A binder for this Bacteroides imm11 family protein faces a problem of mixed chemistry. The site combines tryptophans and other hydrophobic side chains with acidic and basic groups, many of them on loops. Covering greasy surface is generally favourable, but any polar group that loses its water in the process needs a new partner.

Target sequence: LRFPNVEDWQNCMGHAEGLLKQWNPPEMEYIWKKSNRHKHFDLSQFCNPLLTISDKALSILENILIKNGEILDIKSPKGFHFFHCTNIIDALIEKESDIVWLDKERGWVSCINKFVLDKNKIQEQTIFRLPNVNCRYTFYGEEFKNLVLKHHLQGIHFDRYETIIIK

Starting design, a helical minibinder of 79 residues: GESPLQKLFKEFRKLKASRGKISKHRFFRRANDVMDVFFEVLKDPEMQQELEDSADEDDAEVVEEMLEFFRDVEVEQQQ

Backbone model:
Amino acid sequence: LRFPNVEDWQNCMGHAEGLLKQWNPPEMEYIWKKSNRHKHFDLSQFCNPLLTISDKALSILENILIKNGEILDIKSPKGFHFFHCTNIIDALIEKESDIVWLDKERGWVSCINKFVLDKNKIQEQTIFRLPNVNCRYTFYGEEFKNLVLKHHLQGIHFDRYETIIIK
Amino acid sequence: GESPLQKLFKEFRKLKASRGKISKHRFFRRANDVMDVFFEVLKDPEMQQELEDSADEDDAEVVEEMLEFFRDVEVEQQQ
């Protein structure tokens, strides 16, 4: 799904605090190629930091999601929700990470080519985000990944060993 | 030094040049990173003023090009 208006998506970026109290359920669009069909999905990271989740995914994941953030309604299409992670952990070891800065004083990061995360800070965490990087990275632990695989939830790729190192 | 807006334009050019030279997964991740910071930079009043004051009229064209590029990447990534 995508926001028809980019400004509505921009309003979600960078928020560490909850969105729920001021949330107005949006009308979302399917992303199409030139065909009239869309692929089935249960999870999508297209609207980072928001995770798009199907009713099926929500029913399976809700308990670990609500411990780490909030579920936001979508007005249309039916059968989907957003998860917004509000669990912020200062786990990035900046000096060991490969960070391309636009402006370090403002905290503007062009990209992070390699994340080096502090094991002691994250070893008991299921879902978290990083502070101060103005990025939309949400990190998912093994409990989340195992449920996704066990229940064959479609739509997300776990790319864990190329760009994420835990020390 | 070089302003964050001008650095952003350079990062965008590097991203475009990387297409076909890195894996699709890495390209999309890199593109999402640049897109995220692009919107943060454009919200900043100092960067908005810099864009309005720019003697290089091409800066506004680059911003429009980036918007179109990111829309295309969003569609492609969902395939």

All structures and outcomes here are computed, not measured. Mutations are always in the binder, and each variant is built on and compared with the best design so far, called the reference.

## Variant 1: position 25

Binder His25, in helix 2, only grazes target His157. How does p.His25Arg affect the binder compared with the starting design?

Result: It probably outperforms the start, and it becomes the reference. Arg25 also only grazes His157, and the salt bridge from binder Asp36 to target Arg136 disappears, so the contacts do not explain the gain.

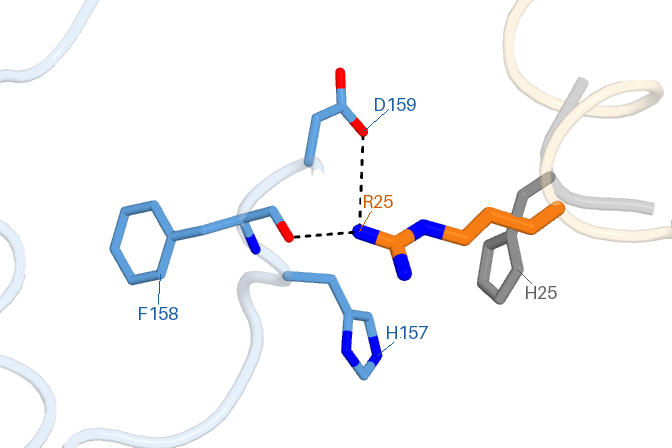
Close-up of p.His25Arg, with the old side chain in gray, the new one in orange, and target His157, Phe158 and Asp159 in blue. The close-ups each come from a single predicted structure, whose polar contacts are dashed; the text goes by what most predictions agree on, which may be fewer bonds.

## Variant 2: positions 26 and 78

Binder Arg26, in helix 2, brushes target Glu162, while Gln78, in helix 4, rests against target Ile31. What do p.Arg26Lys and p.Gln78Tyr together do to complex formation?

Result: Complex formation is predicted to be disfavoured, and the reference stands. Lys26 finds no lasting partner, and Tyr78 lies against target Phe46. Binder Phe39, Glu40 and Lys43 lose contacts with target Trp9, Met13 and Gln10, respectively. Helix 2 may be less well seated, though neither mutation can be blamed alone.

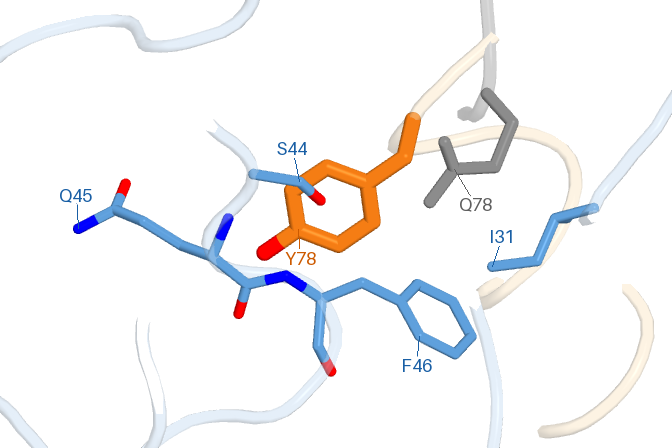
The p.Gln78Tyr mutation beside target Ile31, Ser44, Gln45 and Phe46.

## Variant 3: position 75

Binder Val75, in helix 4, is just within reach of target Ile31 and Lys33. Does the p.Val75Trp variant outperform the reference at binding?

Result: No, it is predicted to underperform and is set aside. Trp75 lies against target Trp32, but binder Arg29 loses its salt bridge to target Asp159. In this background, accommodating the large ring may cost more elsewhere than it earns locally.

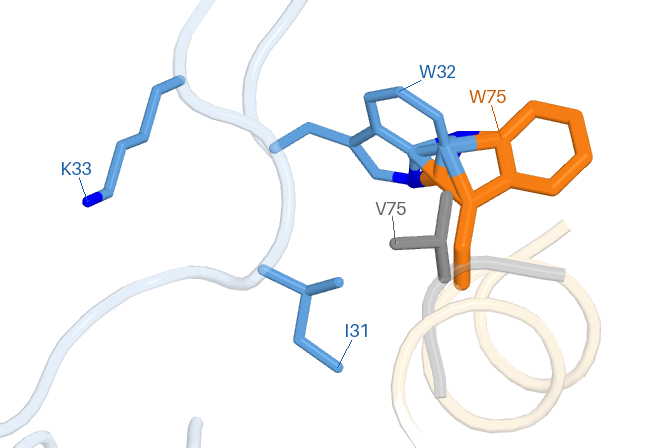
The p.Val75Trp mutation with target Ile31, Trp32 and Lys33.

## Variant 4: positions 30 and 34

In binder helix 2, Arg30 has no consistent target contact and Val34 lightly meets target Ser110. Suppose p.Arg30Tyr and p.Val34Tyr are introduced. What happens to binding?

Result: Predicted binding decreases sharply, and neither mutation is kept. The binder can no longer be placed reliably, so there are no new contacts to read. Two bulky rings one helical turn apart may crowd the target strand around Ser110, but their separate effects are unknown.

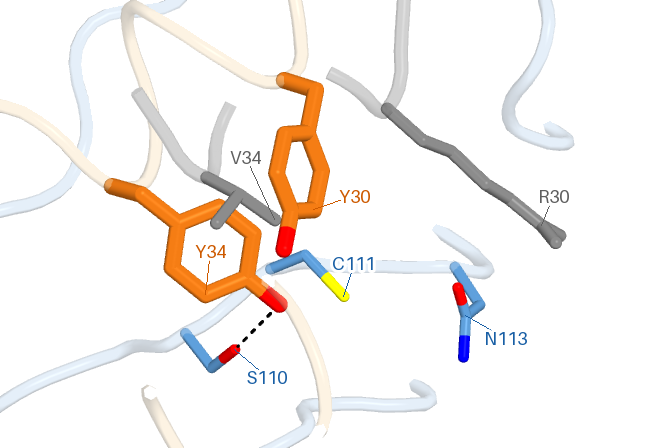
The p.Arg30Tyr and p.Val34Tyr mutations with target Ser110, Cys111 and Asn113.

## Variant 5: position 40

Binder Glu40, in helix 2, leans on target Met13. Should p.Glu40Ala be avoided?

Result: Not necessarily; it is predicted to be about neutral, and the reference keeps Glu40. The binder shifts, bringing Ala40 against target Trp108 and Asn134. Binder Asn32 gains a hydrogen bond to target Arg136, and Arg29 trades its salt bridge with target Asp159 for a hydrogen bond to the backbone of target Ile112. Binder Phe39 loses contacts with target Val6 and Gln10. The gains and losses plausibly cancel.

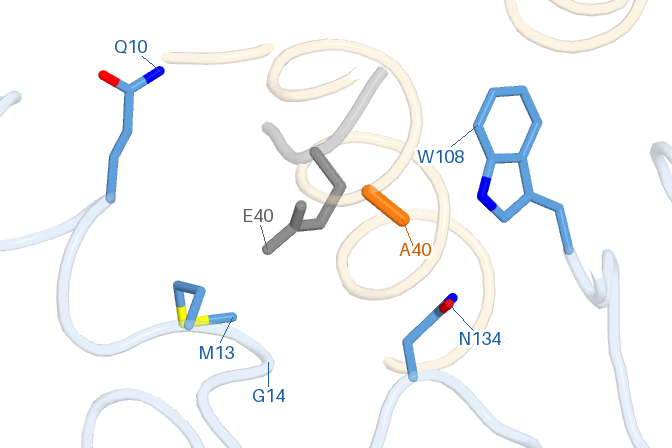
The p.Glu40Ala mutation among target Gln10, Met13, Trp108 and Asn134.

## Variant 6: positions 29 and 33

In binder helix 2, Arg29 forms a salt bridge with target Asp159 and a hydrogen bond with Thr163. Binder Asp33 sits against target Cys111 and Tyr137, hydrogen bonding to the latter. How does a variant with p.Arg29His and p.Asp33Ile compare with the reference?

Result: It probably underperforms the reference and is dropped. His29 meets target Tyr161 and hydrogen bonds to Glu162, while Ile33 rests on target Ser110. Binder Met35 also loses touch with target Trp9. An isoleucine side chain cannot replace the hydrogen bond to Tyr137, which may contribute, although the pair does not isolate that effect.

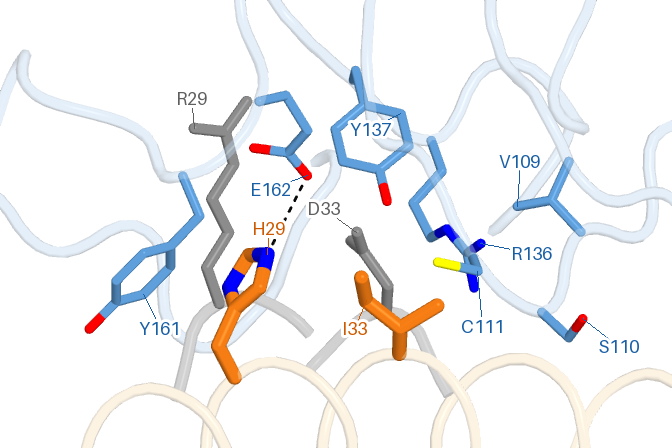
The p.Arg29His and p.Asp33Ile mutations with target Ser110, Cys111, Tyr137, Tyr161 and Glu162.

## Variant 7: positions 47 and 77

Binder Met47, in helix 3, lies against target Trp108, and Gln77, in helix 4, skims target Phe46. What outcome do you predict for complex formation with p.Met47Leu and p.Gln77Phe?

Result: Complex formation is predicted to be strongly disfavoured, so the reference is unchanged. No dependable arrangement of the complex emerges. Branched leucine may fit Trp108 less well than flexible methionine, or the new ring may crowd Phe46; both ideas are conjecture.

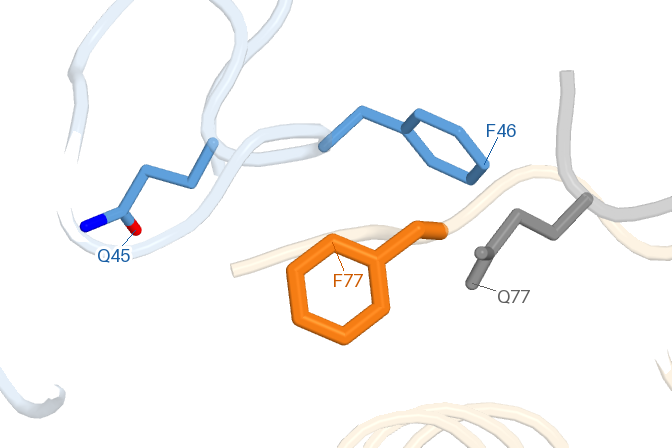
The p.Gln77Phe mutation near target Gln45 and Phe46, with the variant overlaid on the earlier design's pose.

## Variant 8: position 37

Binder Val37, in helix 2, contacts target Leu102, Trp108 and Val109. Does the p.Val37Asp variant outperform the reference at binding?

Result: No, it is predicted to underperform by a wide margin and is discarded. The modelled binder has no trustworthy position on the target. The likely reason is that aspartate must shed water to enter this hydrophobic patch, whose side chains offer little to compensate its charge.

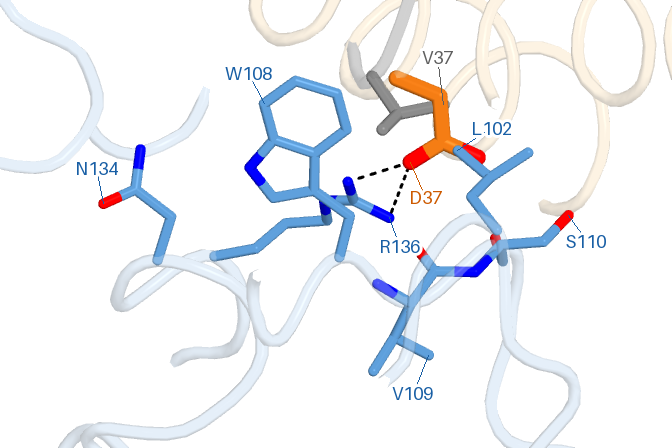
The p.Val37Asp mutation with target Leu102, Trp108, Val109 and Ser110.

## Variant 9: position 74

Binder Glu74, in helix 4, forms a salt bridge with target Arg2 and touches target Phe46. If p.Glu74Ile is introduced, what happens to binding?

Result: Predicted binding stays about the same, and the mutation is not carried forward. The binder shifts so that Ile74 meets target Val6 and Trp9. Binder Asp36 regains its salt bridge to target Arg136, while Phe39 loses contacts with target Val6, Trp9 and Gln10. The charge at position 74 appears replaceable, perhaps because hydrophobic surface lies close by.

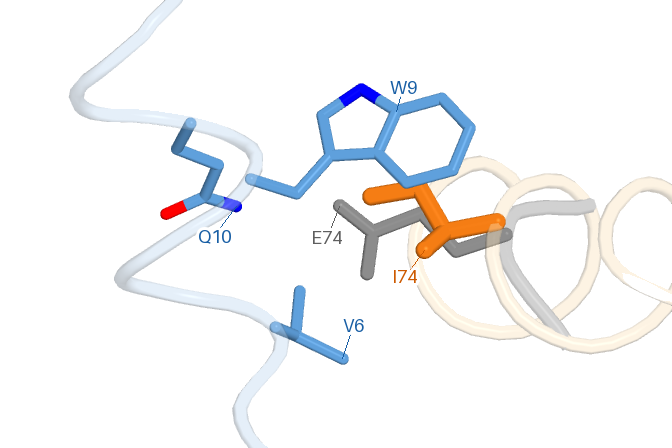
The p.Glu74Ile mutation with target Val6, Trp9 and Gln10, the old binder overlaid on the new pose.

## Variant 10: positions 8 and 74

Binder Leu8, in helix 1, rests on target Leu102, and Glu74 still engages target Arg2 and Phe46. Should the combination of p.Leu8Phe and p.Glu74Asp be avoided?

Result: Yes, predicted binding drops steeply, and the reference stays. Phe8 still touches Leu102, while Asp74 hydrogen bonds to target Trp9 and contacts Cys47, with no bridge to Arg2. The binder shifts, and its Pro4, Lys7 and Glu11 lose contacts with target Asp103, Leu102 and Ser110, respectively. The larger ring may displace helix 1, or the shorter acid may suit its surroundings poorly.

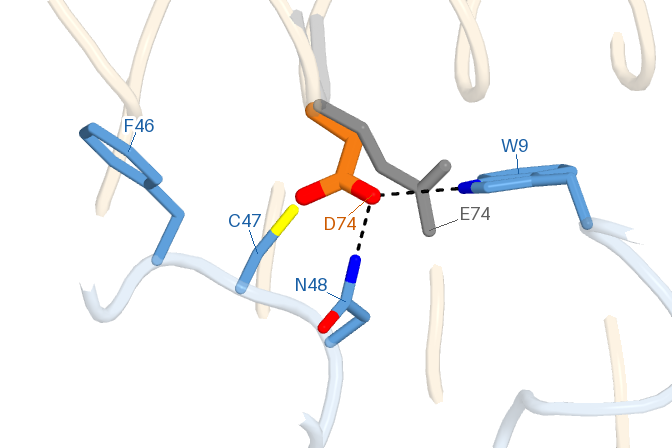
The p.Glu74Asp mutation with target Trp9, Phe46 and Cys47, the old binder overlaid on the new pose.

## Variant 11: positions 37 and 74

Binder Val37 sits among target Leu102, Trp108 and Val109, while binder Glu74 pairs with target Arg2 and touches Phe46. How do p.Val37Leu and p.Glu74Met affect the binder compared with the reference?

Result: The variant probably outperforms the reference and replaces it, adding both mutations to Arg25. Leu37 contacts target Leu102, Trp108 and Ser110, and Met74 nestles among target Arg2, Phe3, Trp9 and Phe46. Binder Arg26 and Arg29 reach target Tyr161, and the Arg29 salt bridge moves from target Asp159 to Glu162, although binder Leu8 and Glu11 lose contacts. Leucine keeps position 37 hydrophobic, and flexible methionine plausibly suits the aromatic cluster, but the gain belongs to the pair.

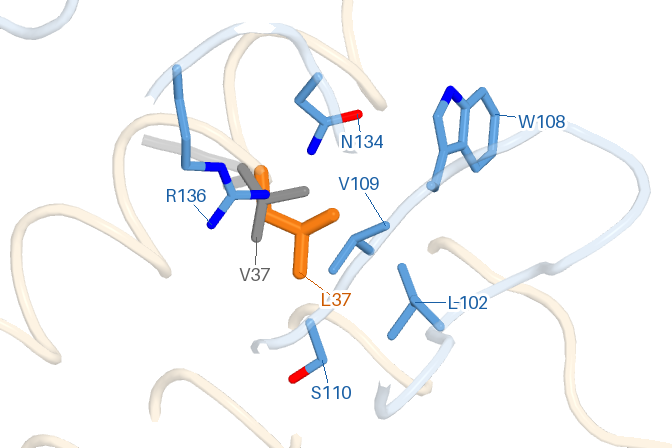
The p.Val37Leu mutation with target Leu102, Trp108, Val109 and Ser110.

## Variant 12: positions 36 and 75

Binder Asp36, in helix 2, touches target Met13, hydrogen bonds to Asn48 and forms a salt bridge with Arg136. Binder Val75 now rests against target Arg2 and Ile31. What do p.Asp36Tyr and p.Val75Trp do to complex formation?

Result: Complex formation is predicted to be favoured, and both mutations join the reference. Tyr36 lies against target Met13 and Arg136 and hydrogen bonds to the Gly14 backbone. Trp75 covers target Ile31 and Lys33 and hydrogen bonds to the Ile31 backbone. Binder Asn32 also gains a hydrogen bond to the backbone of target Gln45.

Both rings combine a broad surface with a polar group, which may suit these loops. Since p.Val75Trp alone fares worse in variant 3, either its effect depends on the surrounding sequence or Tyr36 outweighs its cost.

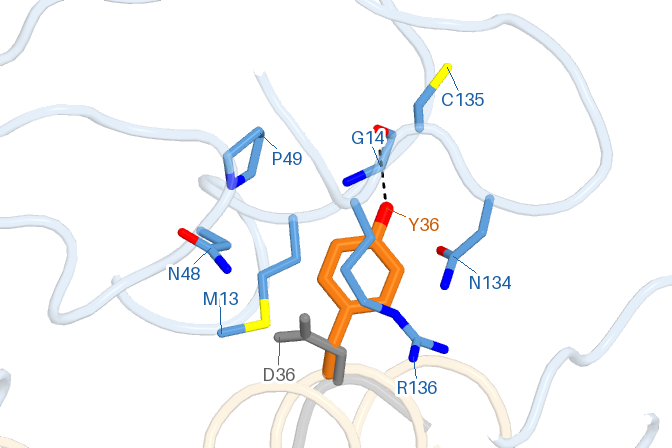
The p.Asp36Tyr mutation with target Met13, Gly14, Asn48 and Arg136.

## Variant 13: position 29

Binder Arg29 now hydrogen bonds to the backbone of target Asp159 and lies along target Arg160 and Tyr161, close to the positive charge of Arg160. Does the p.Arg29Gln variant outperform the reference at binding?

Result: No, they are predicted to perform alike, and Arg29 stays. Gln29 keeps the packing and hydrogen bonds to the backbones of both Asp159 and Tyr161. Binder Asp33 switches its salt bridge from target Arg136 to Arg160, and binder Leu37 loses contact with target Trp108. Relief of charge repulsion may be offset by such rearrangements.

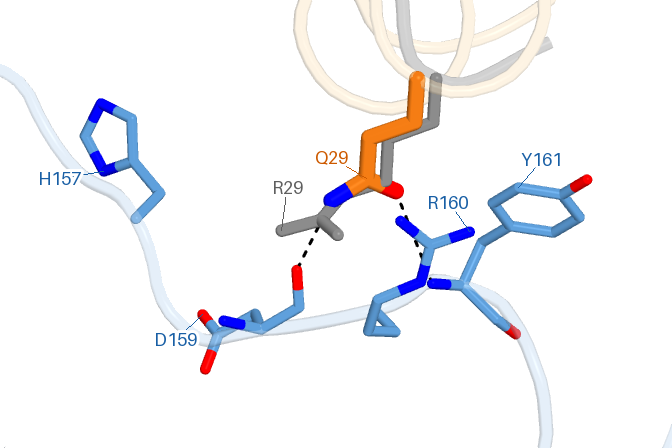
The p.Arg29Gln mutation with target His157, Asp159, Arg160 and Tyr161.

## Variant 14: positions 30 and 46

Binder Arg30 now hydrogen bonds to the side chain and backbone of target Ser110. Binder Glu46, in helix 3, forms a salt bridge with target Arg106. With p.Arg30Phe and p.Glu46Ala introduced, what happens to binding?

Result: Predicted binding decreases, and neither mutation is kept. Phe30 has no stable contact, and Ala46 scarcely reaches Arg106. Binder Lys7 and Lys43 gain hydrogen bonds to the target backbone, while binder Arg29 and Asn32 lose theirs. Each mutation removes a polar interaction, so either or both could be responsible.

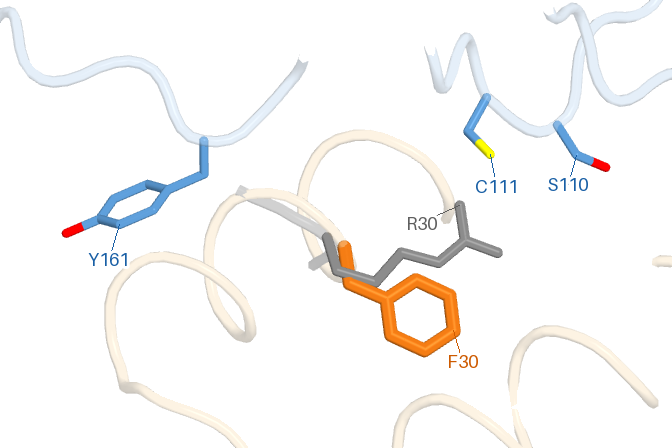
The p.Arg30Phe mutation with target Ser110, Cys111 and Tyr161.

## Variant 15: position 44

Binder Asp44, in the loop between helices 2 and 3, sits against target Trp108. Should p.Asp44Gln be avoided?

Result: Yes, predicted binding drops, and Asp44 is retained. Gln44 still touches Trp108, so the local contacts give no clear explanation. Elsewhere, binder Lys7, Glu11 and Asp33 gain contacts while Arg26, Arg29 and Asn32 lose some. One possibility is weaker attraction to target Arg106, which pairs with Asp44 in the starting design.

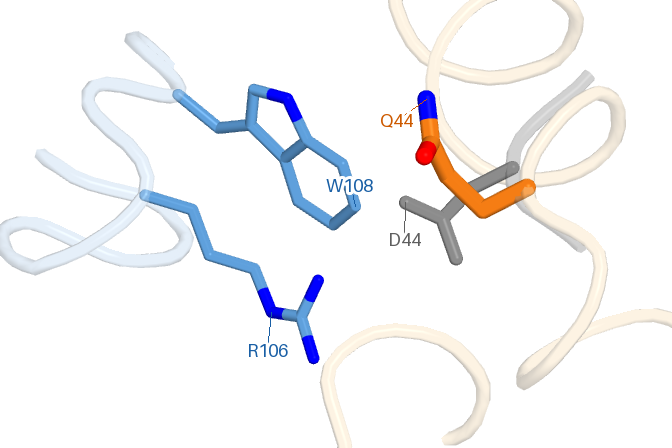
The p.Asp44Gln mutation with target Arg106 and Trp108.

## What the predictions favour

The best design carries p.His25Arg, p.Asp36Tyr, p.Val37Leu, p.Glu74Met and p.Val75Trp. Its interface is modelled with confidence, and it is predicted to bind far better than the start.

Final sequence: GESPLQKLFKEFRKLKASRGKISKRRFFRRANDVMYLFFEVLKDPEMQQELEDSADEDDAEVVEEMLEFFRDVMWEQQQ

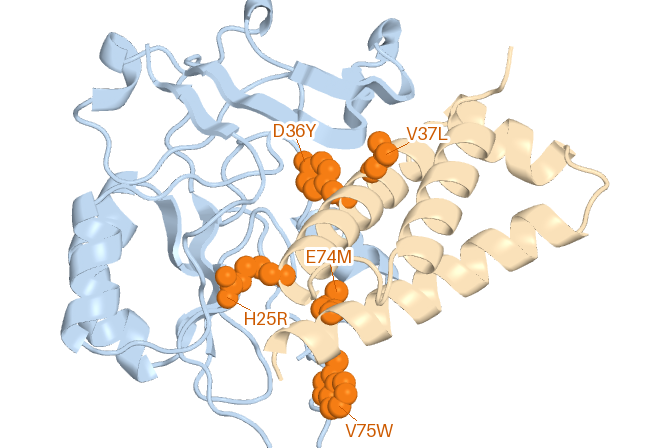
The whole final complex, with the target in pale blue, the binder in pale orange and the side chains that differ from the start as orange spheres.

The predictions favour hydrophobic cover over two patches. Binder Leu37, supported by Pro4, Val41 and Met47, covers the patch around target Leu102 and Trp108. Binder Met74, with Met35, Phe39, Leu67 and Phe70, covers the region around target Trp9 and Phe46. At binder positions 36 and 75, aromatic side chains able to hydrogen bond to loop backbone are favoured as a pair.

Around these patches, the preferred binder stays polar. It has arginine at 25 and 30, arginine or glutamine at 29, aspartate at 33 facing target Arg136 and Tyr137, and acids at 44 and 46 near target Arg106.

The predictions argue against aspartate at binder position 37 and glutamine at 44. They also strongly disfavour Tyr30 with Tyr34, Leu47 with Phe77, and Phe8 with Asp74, each judged only as a pair. Added bulk appears most useful where it finds both room and a matching surface while leaving the rest of the binder seated.